A small helical binder must pay for every polar group it takes out of water, and the site considered here, on a CENP-V/GFA domain-containing protein from Dikarya, mixes aromatic rings with charged side chains and exposed backbone. The problem is to cover this surface while giving each kind of group a suitable neighbor. All structures and binding effects described below are computed, and none is measured.

Target sequence: MSHTIPGGCYCGKIRYEIRLDDPAQDARTSLCHCGNCKKFTGGSFGITSKIPRSSFRVTQGQDAVQVHEADNGAGTVLHREFCKVCGSGLLEYGANAGDFVYVFYGTLDHPTDLPPKGEFFTSRRDSWMPEVPGLFQKKKIKE

Starting binder: GYQEALKQLSEEELEELAQLMAEYGGRSPEYYYNMLQAYIENGDVEDFPFEDPDDEDDFFDAVAYYFYQNPPSPEEALELLQ

The two are predicted to dock like this:
């Protein structure tokens, strides 16, 4: 059975839908403590849901979608799409993935439809923040 | 462990992982690919010139992230990354 998962930007100009046959298998939501995630979200960490590119479509406000491209200094370009009116980050993807995009968890209308299952780059977790219970993560090498 | 899991990846999958590492690590995909191959061959990271202990941890975090998102087989990935 197909599931439709709606979302949009803070101001409501951009609306999207994600269509997945089995969200538990077709999406992977990750909590990321890397510096880039912190900078782009303005929070202590970022949360994105990896989904097939074909599952995502903008239903309103395509003309408000703007793309930011960041060269990492090694010829790898990271793309982030956001609302040019309110600044909400909507999704990101790399230069070579092709088949997948990462939607920003906080723009989903009901984010718990795609709950996080993993926590990553945990050596960069802010010292005041505890680890999230029950999420997959690797153990630190030098504790 | 990680070495055993990485040995099961195809060349294309290793290139994808190196690309992922480049997106977060600030070095070229070729740099990370060579690092992955050396780790697969040697089985440890003490010979790698990491400037920062968190960079070494990020290397293995990227490996874990890749297997979390793209396991070679569910049973084998879970066993090898524990």
């Amino acid at each position: 059975m197909s599931h439709t998962i709606p979302g949009g930007c803070y101001c409501g100009k951009i609306r999207y839908e994600i269509r997945l046959d089995d969200p538990a298998q077709d999406a992977r939501t990750s909590l990321c403590h890397c510096g880039n995630c912190k900078k782009f979200t303005g929070g202590s960490f970022g949360i994105t849901s990896k989904i097939p590119r074909s599952s995502f479509r903008v239903t309103q406000g395509q003309d408000a979608v703007q793309v930011h491209e960041a060269d990492n200094g090694a010829g790898t370009v990271l793309h982030r799409e956001f609302c040019k009116v309110c600044g909400s980050g909507l999704l990101e993807y790399g230069a070579n993935a092709g088949d997948f995009v990462y939607v920003f968890y906080g723009t989903l209308d009901h984010p718990t439809d795609l709950p996080p299952k993993g926590e990553f780059f945990t050596s960069r977790r802010d010292s005041w923040m505890p680890e999230v219970p029950g999420l997959f993560q690797k153990k630190k090498i030098k504790e | 462990g990680y070495q055993e899991a990485l040995k099961q990846l195809s060349e294309e999958e290793l290139e994808e992982l190196a690309q992922l590492m480049a997106e977060y690590g600030g070095r070229s995909p070729e740099y990370y690919y060579n690092m992955l191959q050396a780790y697969i061959e040697n089985g440890d990271v003490e010979d790698f010139p990491f400037e920062d202990p968190d960079d070494e941890d990020d290397f293995f975090d990227a490996v874990a992230y890749y297997f979390y998102q793209n396991p070679p087989s569910p049973e084998e990935a879970l066993e090898l990354l524990q």

Each design is made from the reference, the best binder so far, and compared with it. Swaps always refer to the binder.

## Design 1: positions 22, 55 and 58

A22→L/D55→S/D58→A is predicted to make the binder less potent than the starting reference. The backbone of A22 originally hydrogen-bonds to target N72, D55 has no lasting partner, and D58 lies against target F121 while pairing with R124. Losing that salt bridge is a plausible cost, but the variant cannot be placed reliably, so the cause stays open.

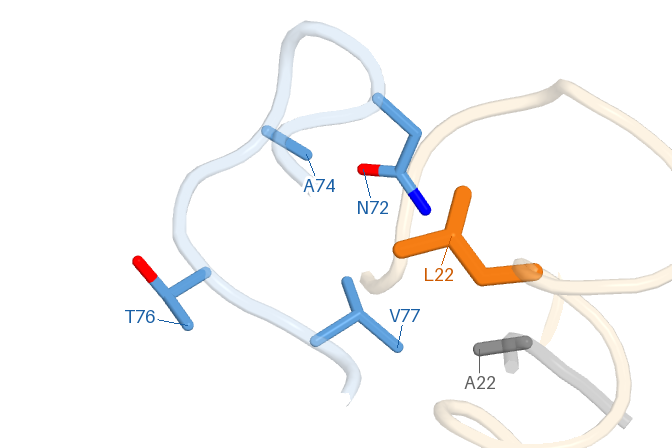
A22→L near target N72, A74, T76 and V77, with the old side chain gray, the new one orange and target residues blue. In every panel, a dashed line is a polar contact in that particular model; only those that persist from model to model count as bonds in the text.

## Design 2: position 19

Following Q19→R, the modelled complex is about as stable as before. Q19, in helix 2, hydrogen-bonds to target T76. What the longer, charged arginine does is unclear because the variant's pose is uncertain, and glutamine stays.

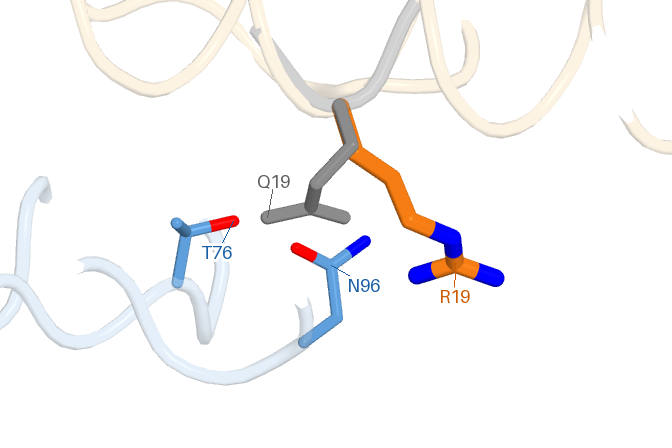
Q19→R, overlaid on the earlier pose, near target T76 and N96.

## Design 3: position 68

Y68→F makes for a better predicted binder, which becomes the reference. Either ring, projecting from helix 4, nestles among target R28, K117, G118, F120 and F136, but only tyrosine hydrogen-bonds to the G118 backbone. That bond apparently does not repay the cost of stripping water from the hydroxyl.

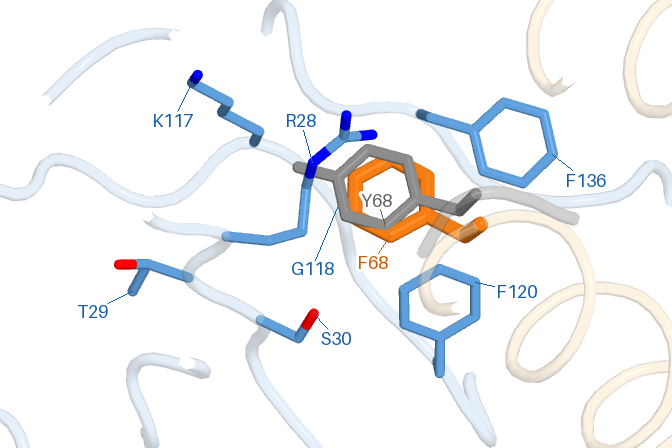
Y68→F among target R28, T29, S30, K117, G118, F120 and F136.

## Design 4: positions 28 and 68

The computed outcome of S28→L/F68→Q is a large loss. In the reference, loop residue S28 only grazes target A74, whereas F68 fills the site beside target F120 and F136. No dependable pose emerges. Trading the ring for a polar amide is the likelier culprit, though the swaps are not separated.

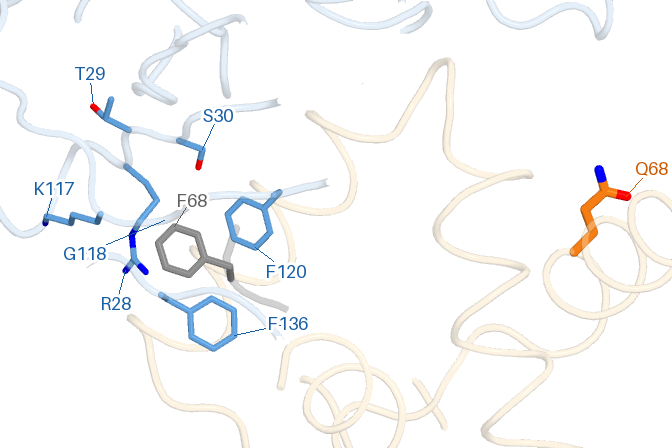
F68→Q, overlaid on the earlier pose, with target R28, T29, S30, K117, G118, F120 and F136.

## Design 5: positions 69 and 78

With Q69→L/L78→D in place, predicted binding stays roughly level, and the reference stands. L69 gives up glutamine's hydrogen bond to target S30, keeps its hold on K50 and reaches Y102, while binder Y65 takes over the bond to S30. In helix 5, D78 loses leucine's contact with target F136, and elsewhere binder D55 parts from target R124. Gains and losses may cancel.

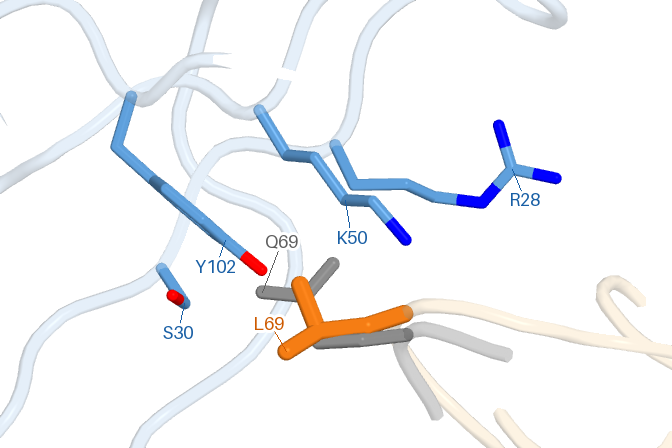
Q69→L beside target R28, S30, K50 and Y102.

## Design 6: positions 24 and 69

Y24→H/Q69→L is expected to render the binder more potent, and both swaps are kept. H24, in helix 2, retains tyrosine's contacts with target C34 and F121 and adds C32. L69 again reaches target Y102, binder Y65 again bonds to target S30, and binder F68 now meets target T29. Comparison with design 5 suggests that adding histidine, retaining L78, or both make the difference.

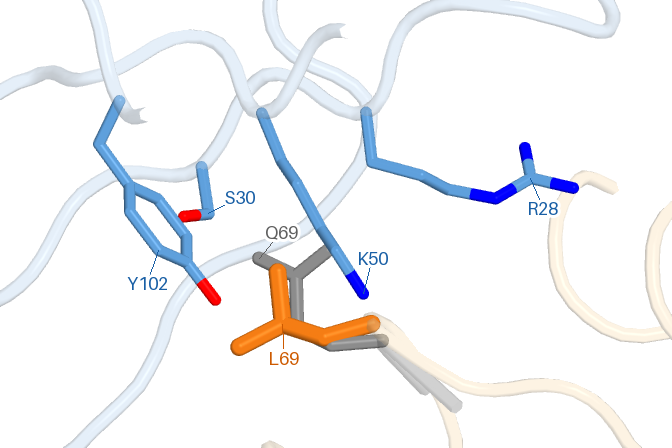
Q69→L with target R28, S30, K50 and Y102.

## Design 7: position 25

Following G25→K, the complex is predicted to be less stable, so glycine remains. This loop residue has no persistent target contact, but lysine brings a positive charge close to target R124. Repulsion is the natural inference, and binder E23 also slips off target L78.

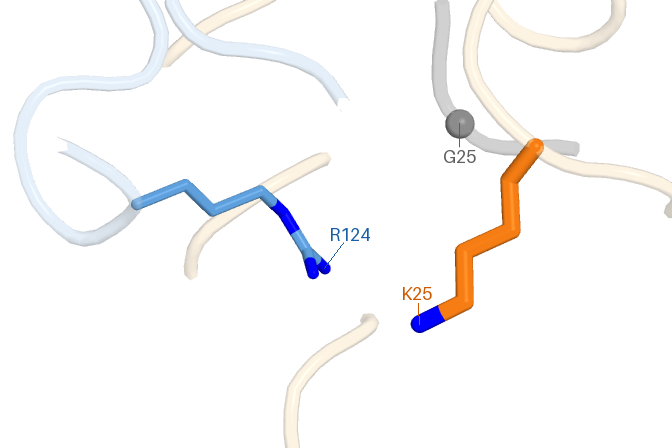
G25→K near target R124.

## Design 8: positions 2, 62 and 64

Y2→F/A62→V/A64→G makes for a far worse binder in the model. F2 still touches target I141 but lacks the hydroxyl that bonded to the K139 backbone. V62 presses more closely on target F121, while G64 loses alanine's contact with target K138. Binder D61 also lets go of target F120 and T122. Glycine may loosen helix 4, although any of the swaps could contribute.

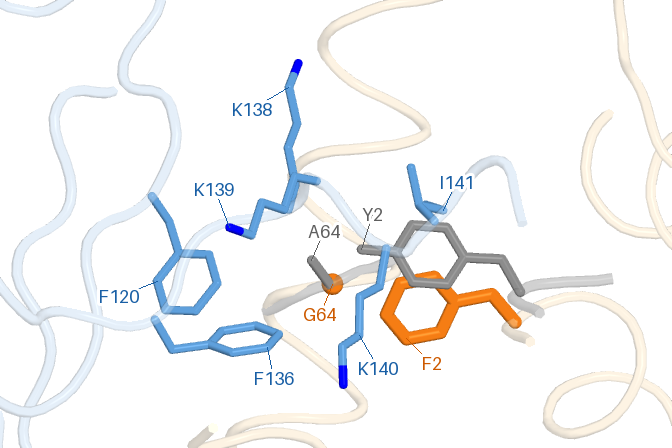
Y2→F/A64→G with target F120, F136, K138, K139, K140 and I141.

## Design 9: positions 62 and 77

The predicted result of A62→Y/A77→G is a loss of engagement. Y62 rests on target F121, which alanine only brushed, and G77 gives up a faint contact with target R28. Meanwhile binder H24 leaves F121, and binder D57 loses its bonds to target S123 and K138. The added ring may displace more useful interactions than it supplies.

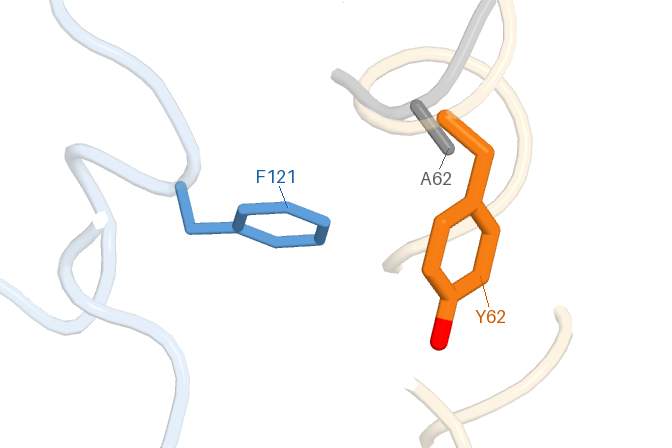
A62→Y beside target F121.

## Design 10: positions 56, 61 and 62

With E56→R/D61→E/A62→G in helix 4, computed binding rises, giving a new reference. Reversing the charge at 56 moves its salt bridge from target K142 to E143. E61 keeps contact with target K138 and the hydrogen bond to the F121 backbone, but here lacks aspartate's K138 salt bridge and its contacts with F120 and T122. G62, like alanine, hardly reaches F121. These contacts do not readily explain the gain, and no single swap can claim it.

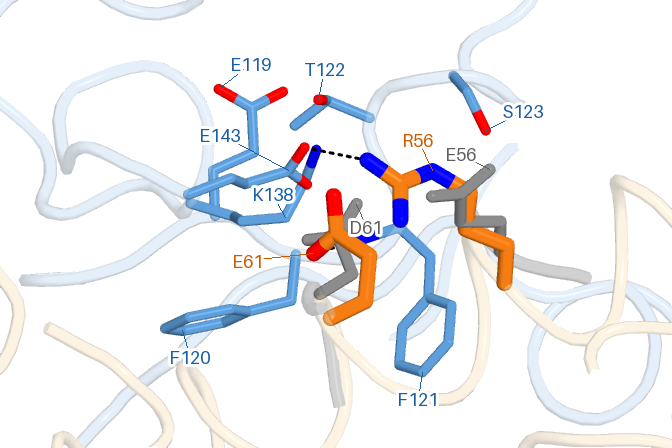
D61→E/E56→R with target E119, F120, F121, T122, S123, K138 and E143.

## Design 11: positions 16, 54 and 65

E16→S/D54→L/Y65→M is predicted to leave the binder less potent. Position 16 stays out of contact, and L54 merely skims target R124. Y65 hydrogen-bonds to target S30 and lies against S30, C32 and F120, of which methionine keeps only F120. The missing ring and hydroxyl probably account for the decline.

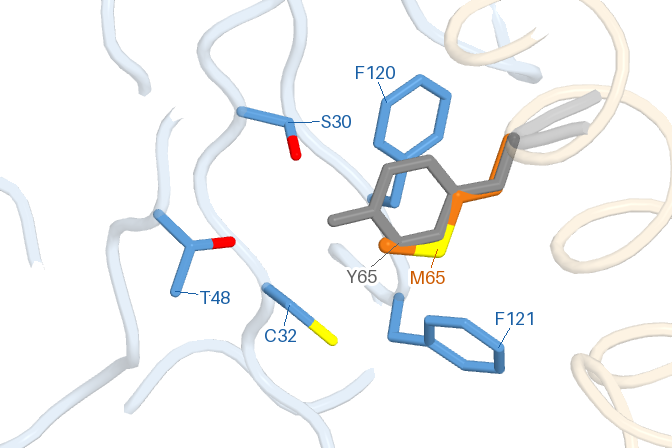
Y65→M among target S30, C32, T48, F120 and F121.

## Design 12: positions 2 and 65

After Y2→Q/Y65→F, the modelled complex is far less stable and has no trustworthy pose. Glutamine removes a helix 1 ring that lay on target I141 and E143, and phenylalanine removes the hydroxyl available to target S30. Either loss could matter, so the lesson of position 68 cannot simply be extended to another tyrosine.

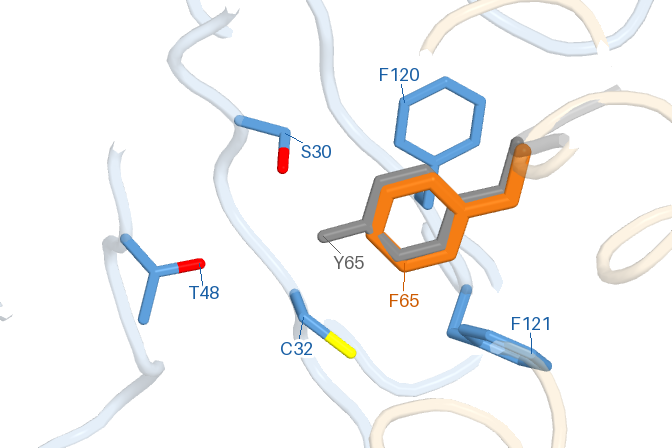
Y65→F among target S30, C32, T48, F120 and F121.

## Design 13: positions 60, 64 and 73

F60→L/A64→G/S73→N yields a much worse predicted binder. In the reference, F60 and A64 both lean on target K138, F60 also meets E143, and the binder's loop residue S73 is free. The new contacts cannot be assigned with confidence. Glycine at 64 again accompanies a large loss, which casts suspicion on it without isolating it.

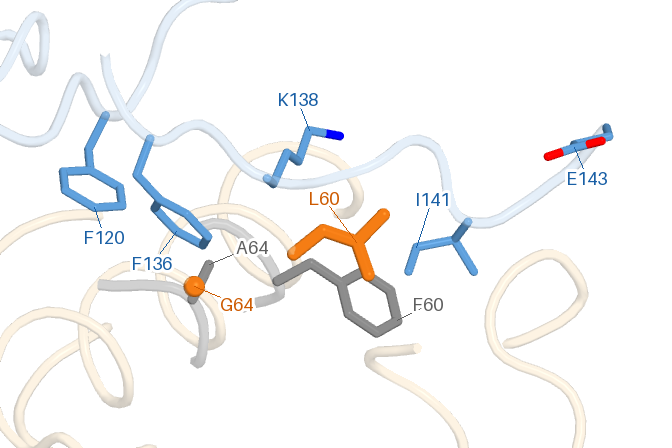
F60→L/A64→G with target F120, F136, K138, I141 and E143.

## Design 14: positions 24 and 58

The expected outcome of H24→W/D58→M is weaker engagement. Tryptophan keeps target C34 and F121 but loses C32. Methionine touches target F121 and R124 yet cannot form aspartate's salt bridge. The binder shifts, with its Q19 gaining target N72 and V77 while its Y2, D57 and F68 each give up contact. Extra bulk, lost charge or both may be responsible.

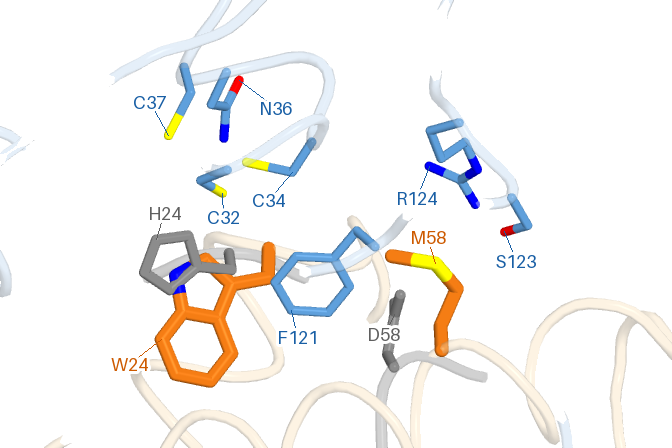
H24→W/D58→M with target C32, C34, N36, C37, F121, S123 and R124.

## Design 15: positions 73 and 74

With S73→W/P74→E in place, predicted binding is about level, and neither swap is kept. These positions, where a loop enters helix 5, make no sustained target contact before or after. Binder R56 loses its salt bridge to target E143, which suggests that this pairing is dispensable.

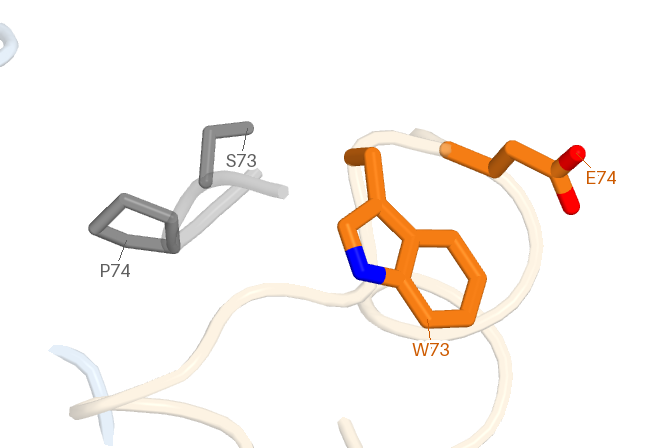
S73→W/P74→E, with the old binder overlaid on the new pose and no target residue near enough to draw.

## Design 16: positions 64 and 71

A64→S/P71→A is computed to make the binder more potent, and both swaps enter the reference. Serine preserves alanine's contact with target K138. Where proline only grazed target R28, A71 hydrogen-bonds to it through the backbone, and binder P74 settles against the same arginine. Removing proline may let the loop fit more closely, though serine's share is unknown.

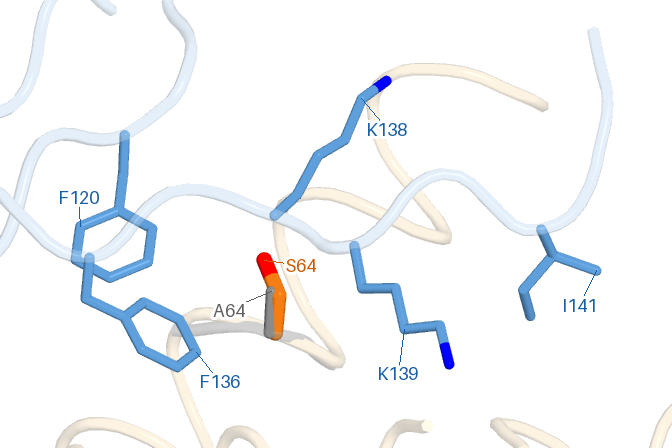
A64→S near target F120, F136, K138, K139 and I141.

## Design 17: positions 19, 38 and 44

Following Q19→L/A38→I/D44→N, the predicted complex is about equally stable, so the reference is retained. L19 touches target T76 without glutamine's hydrogen bond, and positions 38 and 44 remain out of contact. A new salt bridge from binder E23 to target R80 may compensate, or the lost bond may matter little, as design 2 also hints.

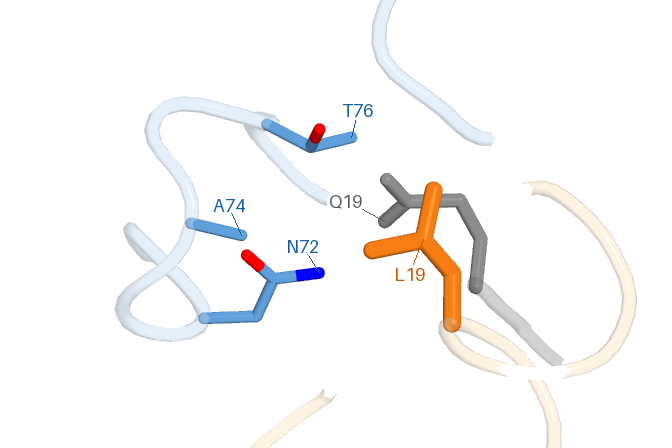
Q19→L near target N72, A74 and T76.

## The resulting binder

Design 16 is the best overall, carrying Y24→H/E56→R/D61→E/A62→G/A64→S/Y68→F/Q69→L/P71→A. It is predicted to bind far better than the start, and its interface is modelled with confidence.

Final sequence: GYQEALKQLSEEELEELAQLMAEHGGRSPEYYYNMLQAYIENGDVEDFPFEDPDDRDDFFEGVSYYFFLNAPSPEEALELLQ

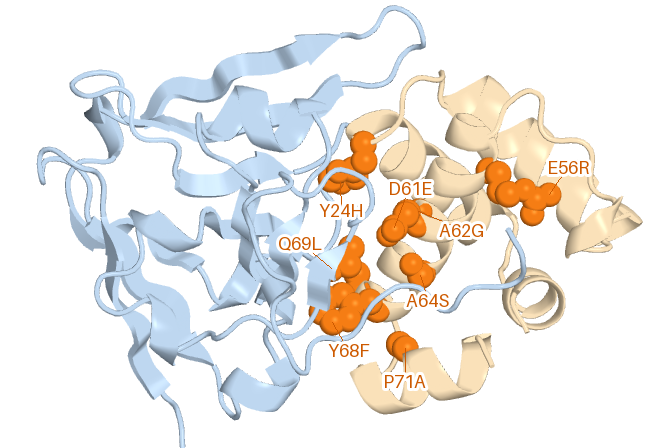
The whole final complex, with the target pale blue, the binder pale orange and side chains that differ from the start as orange spheres.

The predictions favor an interface carried by binder helix 4. They prefer phenylalanine at 68, against target F120 and F136, and tyrosine at 65, where a hydroxyl can reach target S30. Leucine at 69 fits beside target K50 and Y102. Acidic residues suit 57 and 58, opposite target K138 and R124, and also 61, whose glutamate bonds to the backbone of target F121 and T122 in the final model.

Around this core, the favored binders have histidine at 24, aromatic rings at 2 and 60, a small side chain at 64, alanine at 71 and leucine at 78, although these preferences come from combined swaps. Position 19 appears tolerant. The predictions argue directly against lysine at 25, near target R124. More tentatively, they discourage bulk at 24 or 62, glycine at 64, a neutral residue at 58 and a polar amide at 68.